# Substitutions in a nanobody against a Leuconostoc xre-family regulator

The target was an xre-family transcriptional regulator from Leuconostoc, possibly a single domain of it.

Target sequence: MTLKINEKIDEKLNRINKTWYWLSKKSGISLGTLYPIKSGARTQITFSTMEKIADALDVSLDEFRTKK

Starting nanobody, numbered sequentially along the chain: QVQLVESGGALVQPGGSLRLSCAASGFTVRTYAMRWYRQAPGKEREWVAAIYPSGGSTTYEDSVKGRFTISRDDARNTVYLQMNSLKPEDTAVYYCAAFNLRPYSSGGSAGQYRHWGQGTQVTVSS

Here is the predicted structure of the unmutated complex.
């Protein structure tokens, strides 16, 4: 069973004990963009947005690969 | 009102097994990200495992992966943590928490839910 993109991001936040609000502040992505991702309402996420998320979490973009 | 009640903690010998329970009321566990945390004396509370809504995908902190299994029983509105091959470093008070990915709130943090009251003590010692 594979994690959805919002669940993968949530897992990384859990590992570093941070919140989605922290992610917004750290990545520079507005809550208006980030919270639809959190809820699963937005499943198609631009490369730029994913890059900002990965950089904020200090992880490789490979951590978010579920399909190519 | 949301309530979470942990139970099942005990004194066990190294290598033993134990199953913790987290009974929930005020919400449906199936629709939440349900998580276990633990806190040993003098240490920060740390995330242990999570089970996600929908397909019930599970995630684990690296040191418990392969030994612990998080699961849920929708009929009983209860989440479990099956702990096998217990080690002395697993000694801690164990807490469960609920996090709703769908509402617009702070997410991802341990302790965002104030229903992990007393927790349940697990002690692994000879």
């Amino acid at each position: 069973m594979t994690l959805k993109i919002n669940e993968k991001i949530d897992e990384k936040l859990n590992r570093i004990n941070k919140t989605w609000y922290w992610l917004s502040k750290k990545s520079g992505i507005s809550l208006g963009t980030l919270y639809p991702i959190k809820s699963g309402a937005r499943t198609q996420i631009t490369f730029s947005t994913m890059e900002k998320i990965a950089d904020a979490l200090d992880v490789s973009l490979d951590e978010f690969r579920t399909k190519k | 009102q949301v309530q979470l009640v942990e139970s099942g903690g005990a004194l066990v010998q190294p290598g033993g097994s134990l199953r913790l329970s987290c009974a929930a009321s005020g919400f449906t566990v199936r629709t939440y990200a349900m998580r276990w945390y633990r806190q040993a004396p003098g240490k920060e509370r740390e995330w242990v495992a999570a089970i996600y809504p929908s397909g019930g995908s599970t995630t684990y902190e690296d040191s418990v992966k392969g030994r612990f299994t998080i699961s849920r029983d929708d009929a009983r509105n209860t989440v479990y943590l099956q702990m096998n091959s217990l080690k002395p470093e697993d000694t801690a008070v164990y807490y469960c928490a609920a996090f709703n990915l769908r509402p617009y709130s702070s997410g991802g943090s341990a302790g965002q839910y104030r229903h992990w009251g007393q927790g349940t003590q697990v002690t692994v010692s000879s």

No experiments stand behind these structures or binding outcomes; all are computed predictions.

1. The first mutant had glutamate in place of Phe99, arginine in place of Tyr104 and proline in place of Gly107, all in the binder's CDR3 loop. The short version: likely better binding. Phe99 had rested against target Trp20 and Lys38, whereas glutamate formed a salt bridge with Lys38. That pairing may have outweighed both the nearby negative charge of target Asp10 and the loss of Tyr104's packing on target Tyr35. Pro107 only grazed the target. All three substitutions entered the baseline, the best design so far.

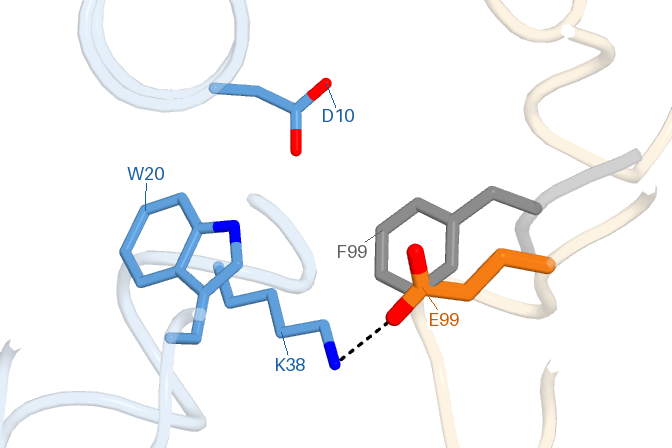
Glutamate in place of Phe99, with the old side chain gray, the new one orange and target Asp10, Trp20 and Lys38 blue. Only one of the repeated predictions is pictured each time, with dashes for its possible hydrogen bonds; the text counts only contacts that most of the models share.

2. Introduced into CDR3, alanine in place of Pro107 and serine in place of Ala110 left predicted affinity about the same. Position 107 lost its faint contact with target Leu31 and Tyr35. Ala110 had packed against target Tyr21, while serine only brushed Tyr21 and Tyr35. These small contacts seemed to matter little, and the baseline was kept.

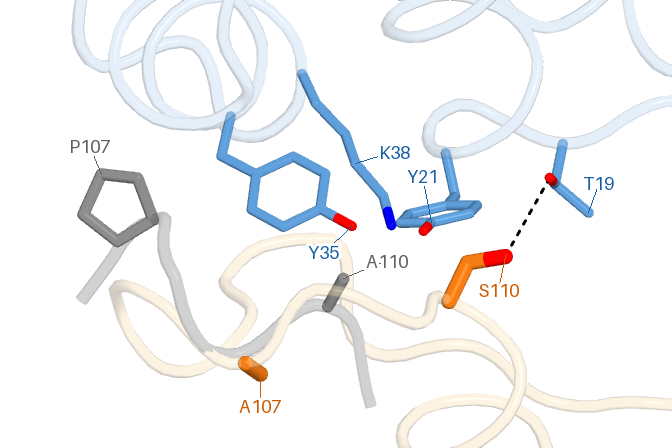
Serine in place of Ala110 and alanine in place of Pro107, with target Thr19, Tyr21, Tyr35 and Lys38.

3. With lysine in place of Arg35 in CDR1, plus arginine in place of Ala50 and proline in place of Tyr52 in CDR2, the binder was predicted to bind far less strongly. Arg35 had made a salt bridge to target Asp10 and a hydrogen bond to Asn14, which the binder's Ala50 also grazed. Tyr52 had lain against target Glu7 and hydrogen-bonded to Asp10. The mutant could not be placed reliably, so damage to this polar network was only an inference. It was dropped.

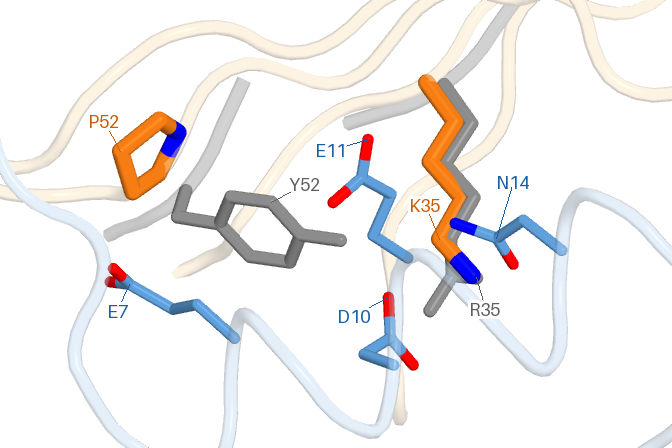
Lysine in place of Arg35 and proline in place of Tyr52, overlaid on the baseline pose with target Glu7, Asp10, Glu11 and Asn14.

4. Serine in place of Arg35, arginine in place of Ser57 and glutamate in place of Ser109 meant, in short, likely worse binding. Arg57 in CDR2 gained a salt bridge to target Glu7 but approached the positive Lys4. The binder's Ser35 and Glu109 held no lasting contact, and the pose shifted. Serine was probably too short to replace arginine's bonds to target Asp10 and Asn14. The baseline stood.

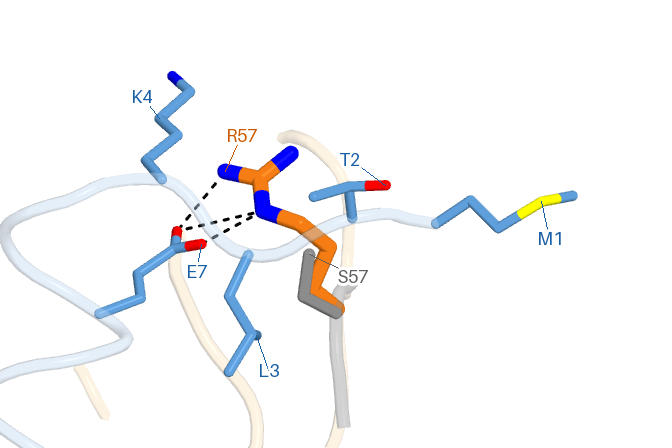
Arginine in place of Ser57, with target Leu3, Lys4 and Glu7.

5. Histidine in place of Ser57, asparagine in place of Thr59, tyrosine in place of Arg102 and lysine in place of Ser109 compromised the computed affinity. His57 settled against target Met1 and Leu3, and positions 102 and 109 kept similar contacts. Asn59 still met target Glu11 but no longer Leu3, perhaps because it lacked threonine's methyl group. No single substitution could be blamed, and none was kept.

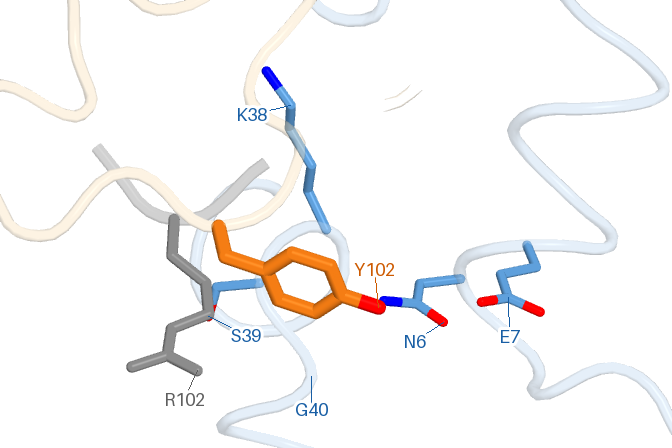
Tyrosine in place of Arg102, with target Lys38, Ser39 and Gly40.

6. Given arginine in place of Glu99 and glycine in place of Pro107, the binder was expected to bind less strongly. The salt bridge to target Lys38 vanished, as did proline's light contacts. The binder adopted a different pose, with Arg99 pairing with target Asp55 and Asp58. A positive charge plausibly suited the original site beside Lys38 poorly. The baseline was unchanged.

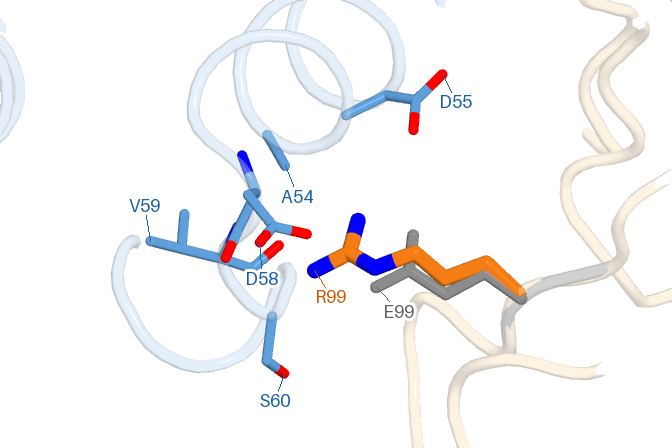
Arginine in place of Glu99, shown in the mutant's pose with target Asp55, Asp58 and Val59.

7. For lysine in place of Tyr52 and histidine in place of Ser57, the short version was likely far worse binding. No dependable pose emerged. His57 had been compatible with a defined pose in mutant 5, so suspicion fell on position 52. Although lysine complements the charge of target Glu7 and Asp10, its flexible chain may have been a poor substitute for tyrosine's ring and hydroxyl. Neither substitution was retained.

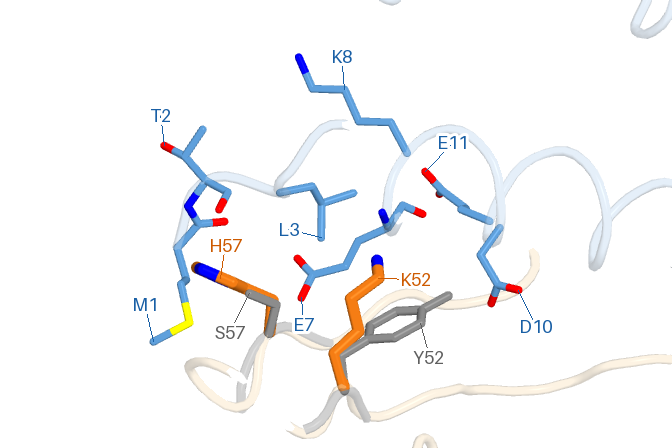
Lysine in place of Tyr52 and histidine in place of Ser57, overlaid on the baseline pose with target Leu3, Glu7 and Asp10.

8. Histidine in place of Tyr52, tryptophan in place of Gly55 and tyrosine in place of Ala110 gave a severely compromised predicted affinity. Gly55 had made no steady contact, and Ala110 had sat against target Tyr21. The mutant's placement was too uncertain to show new contacts. Histidine may have failed to reach target Asp10 as tyrosine had, or the added bulk may not have fitted. The mutant was set aside.

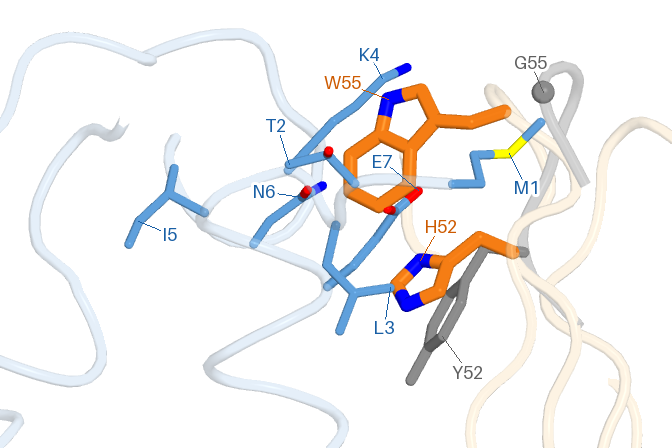
Histidine in place of Tyr52 and tryptophan in place of Gly55, overlaid on the baseline pose with target Met1 through Glu7.

9. With alanine in place of Gly56 and arginine in place of Leu101, the binder was modelled as binding less strongly. Position 56 engaged the target in neither form. Leu101 had packed against target Lys38, but arginine only skimmed Ser39, and the binder's Arg102 lost its own packing there. New packing by Glu99 on target Lys38 and Tyr113 on target Tyr35 apparently did not compensate. Lysine's hydrocarbon stem may have favored a nonpolar neighbor at 101. The baseline stayed.

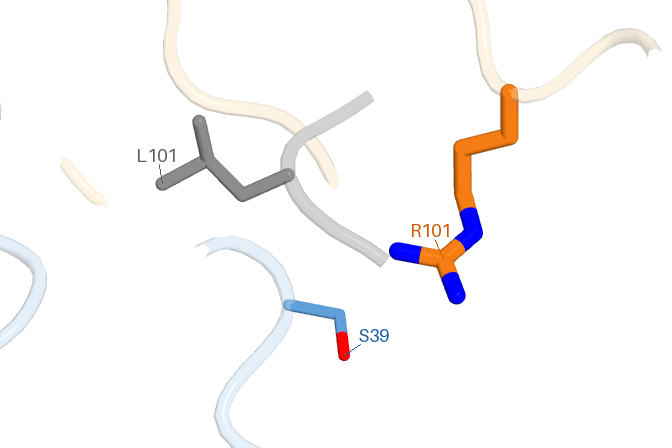
Arginine in place of Leu101, with target Ser39.

10. Lysine in place of Pro103 and alanine in place of Tyr113 came down to likely better binding. Neither original CDR3 residue had held a steady contact, nor did Ala113. Lys103 made a backbone hydrogen bond to target Lys38. Nearby, Arg104 packed against target Tyr35, while Ser105 gained packing on target Tyr21 and a backbone hydrogen bond to Tyr35. Removing proline frees a backbone NH and may have let the loop settle, though this was not tested alone. Both substitutions joined the baseline.

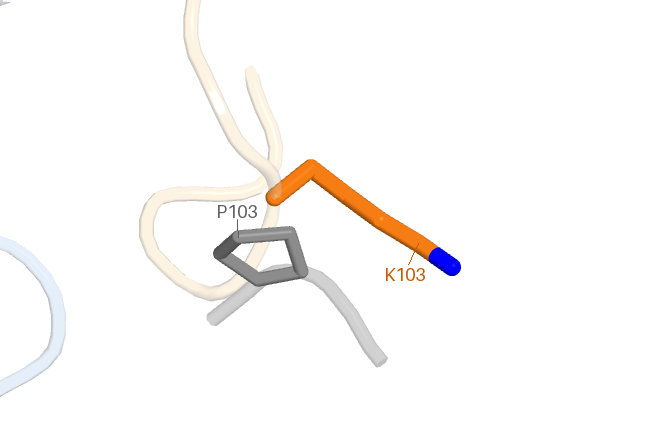
Lysine in place of Pro103, with no target residue near enough to be drawn.

11. Threonine in place of Arg35, methionine in place of Ser105 and aspartate in place of Gly111 lowered the predicted affinity. Thr35 lost the salt bridge to target Asp10 and scarcely reached Asn14. Met105 leaned on target Tyr35 but lacked serine's hydrogen bonds to Tyr35 and Lys38, and the binder's Asp111 made only glancing contact. The pose shifted, and new CDR2 contacts apparently could not offset the lost polar bonds. Nothing was carried forward.

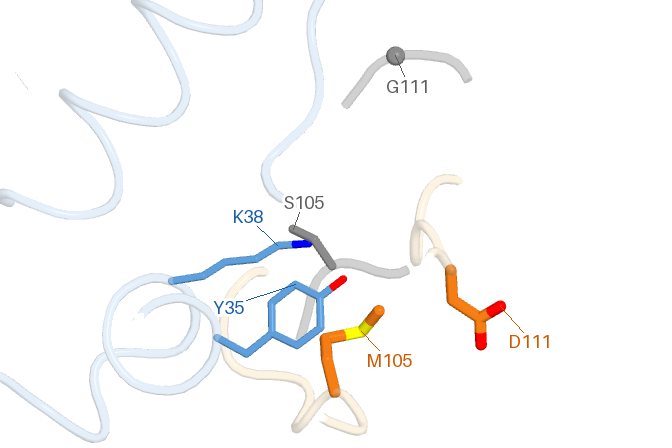
Methionine in place of Ser105 and aspartate in place of Gly111, with target Tyr35 and Lys38.

12. Carrying phenylalanine in place of Glu99, glycine in place of both Arg104 and Ser106, and leucine in place of Gln112, the binder was expected to bind far less strongly. Gln112 had hydrogen-bonded to target Asp10, Asn14 and the backbone of Trp20. Leucine, whose side chain cannot make such bonds, only packed against target Thr19. Phe99 regained its original packing at the cost of the salt bridge, and both glycines lost touch with the target. Several losses probably added up, and the baseline was retained.

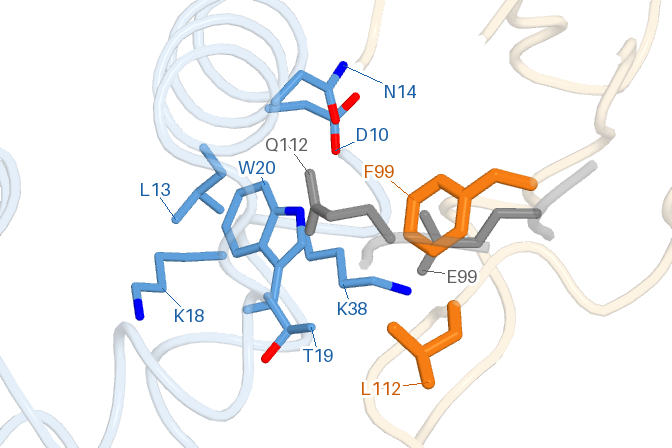
Leucine in place of Gln112 and phenylalanine in place of Glu99, with target Asp10, Asn14, Thr19, Trp20 and Lys38.

13. The short version for leucine in place of Arg102 and tryptophan in place of Pro107: likely worse binding. Leu102 still met target Ser39 and added a backbone hydrogen bond to Tyr35. Where proline had rested on target Tyr21, tryptophan spread across Trp20, Leu31, Tyr35 and Lys38. However, the binder's Lys103 and Ser105 lost their backbone hydrogen bonds, suggesting that the new packing came at the expense of the loop's fit. The mutant was dropped.

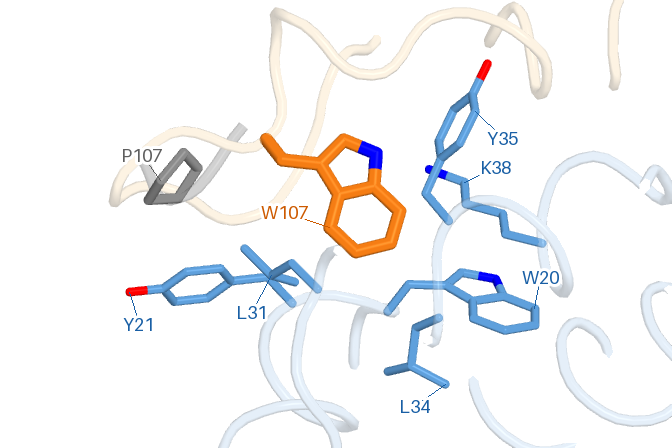
Tryptophan in place of Pro107, with target Trp20, Tyr21, Leu31, Tyr35 and Lys38.

14. Introduced into CDR3, isoleucine in place of Glu99, aspartate in place of Asn100 and glycine in place of Ser106 compromised the modelled affinity. Positions 100 and 106 remained marginal contacts. Isoleucine could not pair with target Lys38 and found no other partner, and the binder's Ser105 lost its hydrogen bond to that lysine. These losses probably outweighed a new bond from Ser54 to target Glu7. The baseline stood.

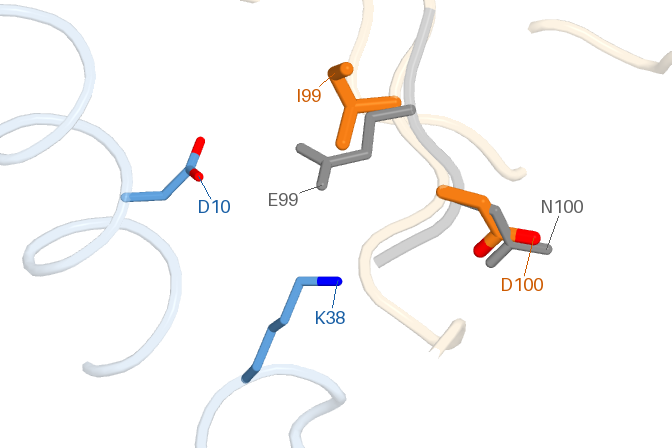
Isoleucine in place of Glu99 and aspartate in place of Asn100, with target Asp10 and Lys38.

15. With serine in place of Arg35, asparagine in place of Tyr52, histidine in place of Ser57 and isoleucine in place of Thr59, the binder was predicted to bind far less strongly. There was no trustworthy pose from which to read new contacts. As in mutant 3, both Arg35 and Tyr52 had been removed, plausibly undoing the hold on target Asp10. None of the substitutions was kept.

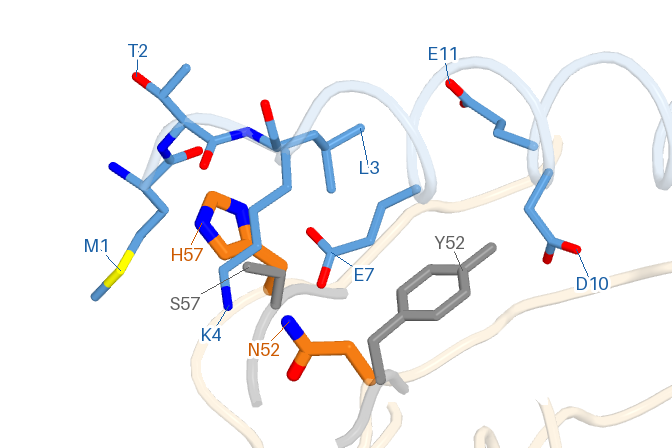
Asparagine in place of Tyr52 and histidine in place of Ser57, overlaid on the baseline pose with target Leu3, Glu7 and Asp10.

16. Threonine in place of Ser57, phenylalanine in place of Leu101, alanine in place of Ser109 and glutamate in place of Gly111 meant, in short, likely better binding. Where serine had only brushed the surface, Thr57 packed against target Met1 and hydrogen-bonded to Glu7. Phe101 kept leucine's contact with target Lys38 and extended to Asp10. The binder's Ala109 and Glu111 made little or no contact. Fuller packing at 57 and 101 was a plausible explanation, despite some contacts lost by Lys103, Ser105 and Gln112. All four substitutions were kept.

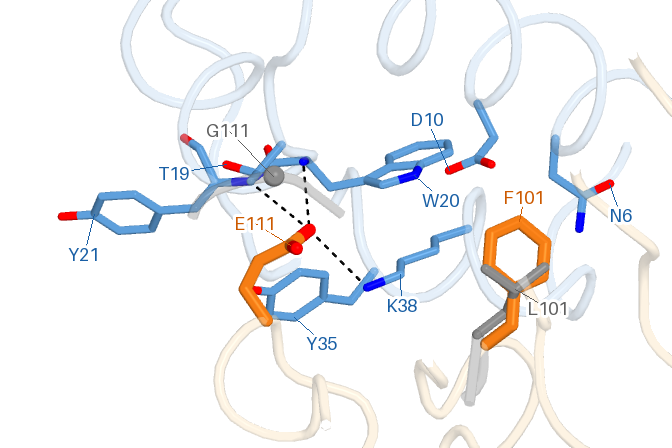
Phenylalanine in place of Leu101 and glutamate in place of Gly111, with target Asp10, Thr19 and Lys38.

Mutant 16, which also carried the substitutions of mutants 1 and 10, was the best overall. It was predicted to bind far better than the starting nanobody, with a confidently modelled interface.

Final sequence: QVQLVESGGALVQPGGSLRLSCAASGFTVRTYAMRWYRQAPGKEREWVAAIYPSGGTTTYEDSVKGRFTISRDDARNTVYLQMNSLKPEDTAVYYCAAENFRKRSSPGAAEQARHWGQGTQVTVSS

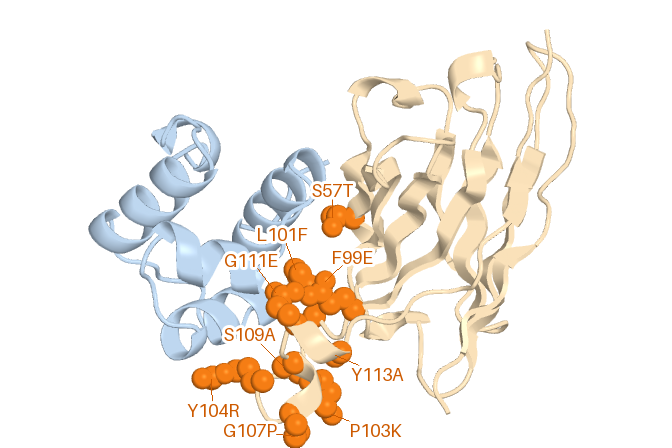
The whole final complex, with the target pale blue, the binder pale orange and side chains that differ from the start as orange spheres.

The predictions favored a binder that kept its polar hold on the target helix running through Glu7 to Arg15. That meant arginine at 35 for target Asp10 and Asn14, tyrosine at 52 for target Glu7 and Asp10, and probably glutamine at 112. Framework residues Trp47, Tyr60 and Asp62 engaged target Arg15 but were never varied. Around this core, the favored design met target Lys38 with an acidic side chain at 99 and a large nonpolar one at 101, and used threonines at 57 and 59 against target Met1, Leu3, Glu7 and Glu11.

The predictions disfavored replacing Arg35 or Tyr52, putting a positive charge at 99 or 101, and trading CDR3's polar bonds for hydrophobic side chains at 99, 105, 107 or 112. Because every mutant combined substitutions, these preferences for individual positions remained inferences.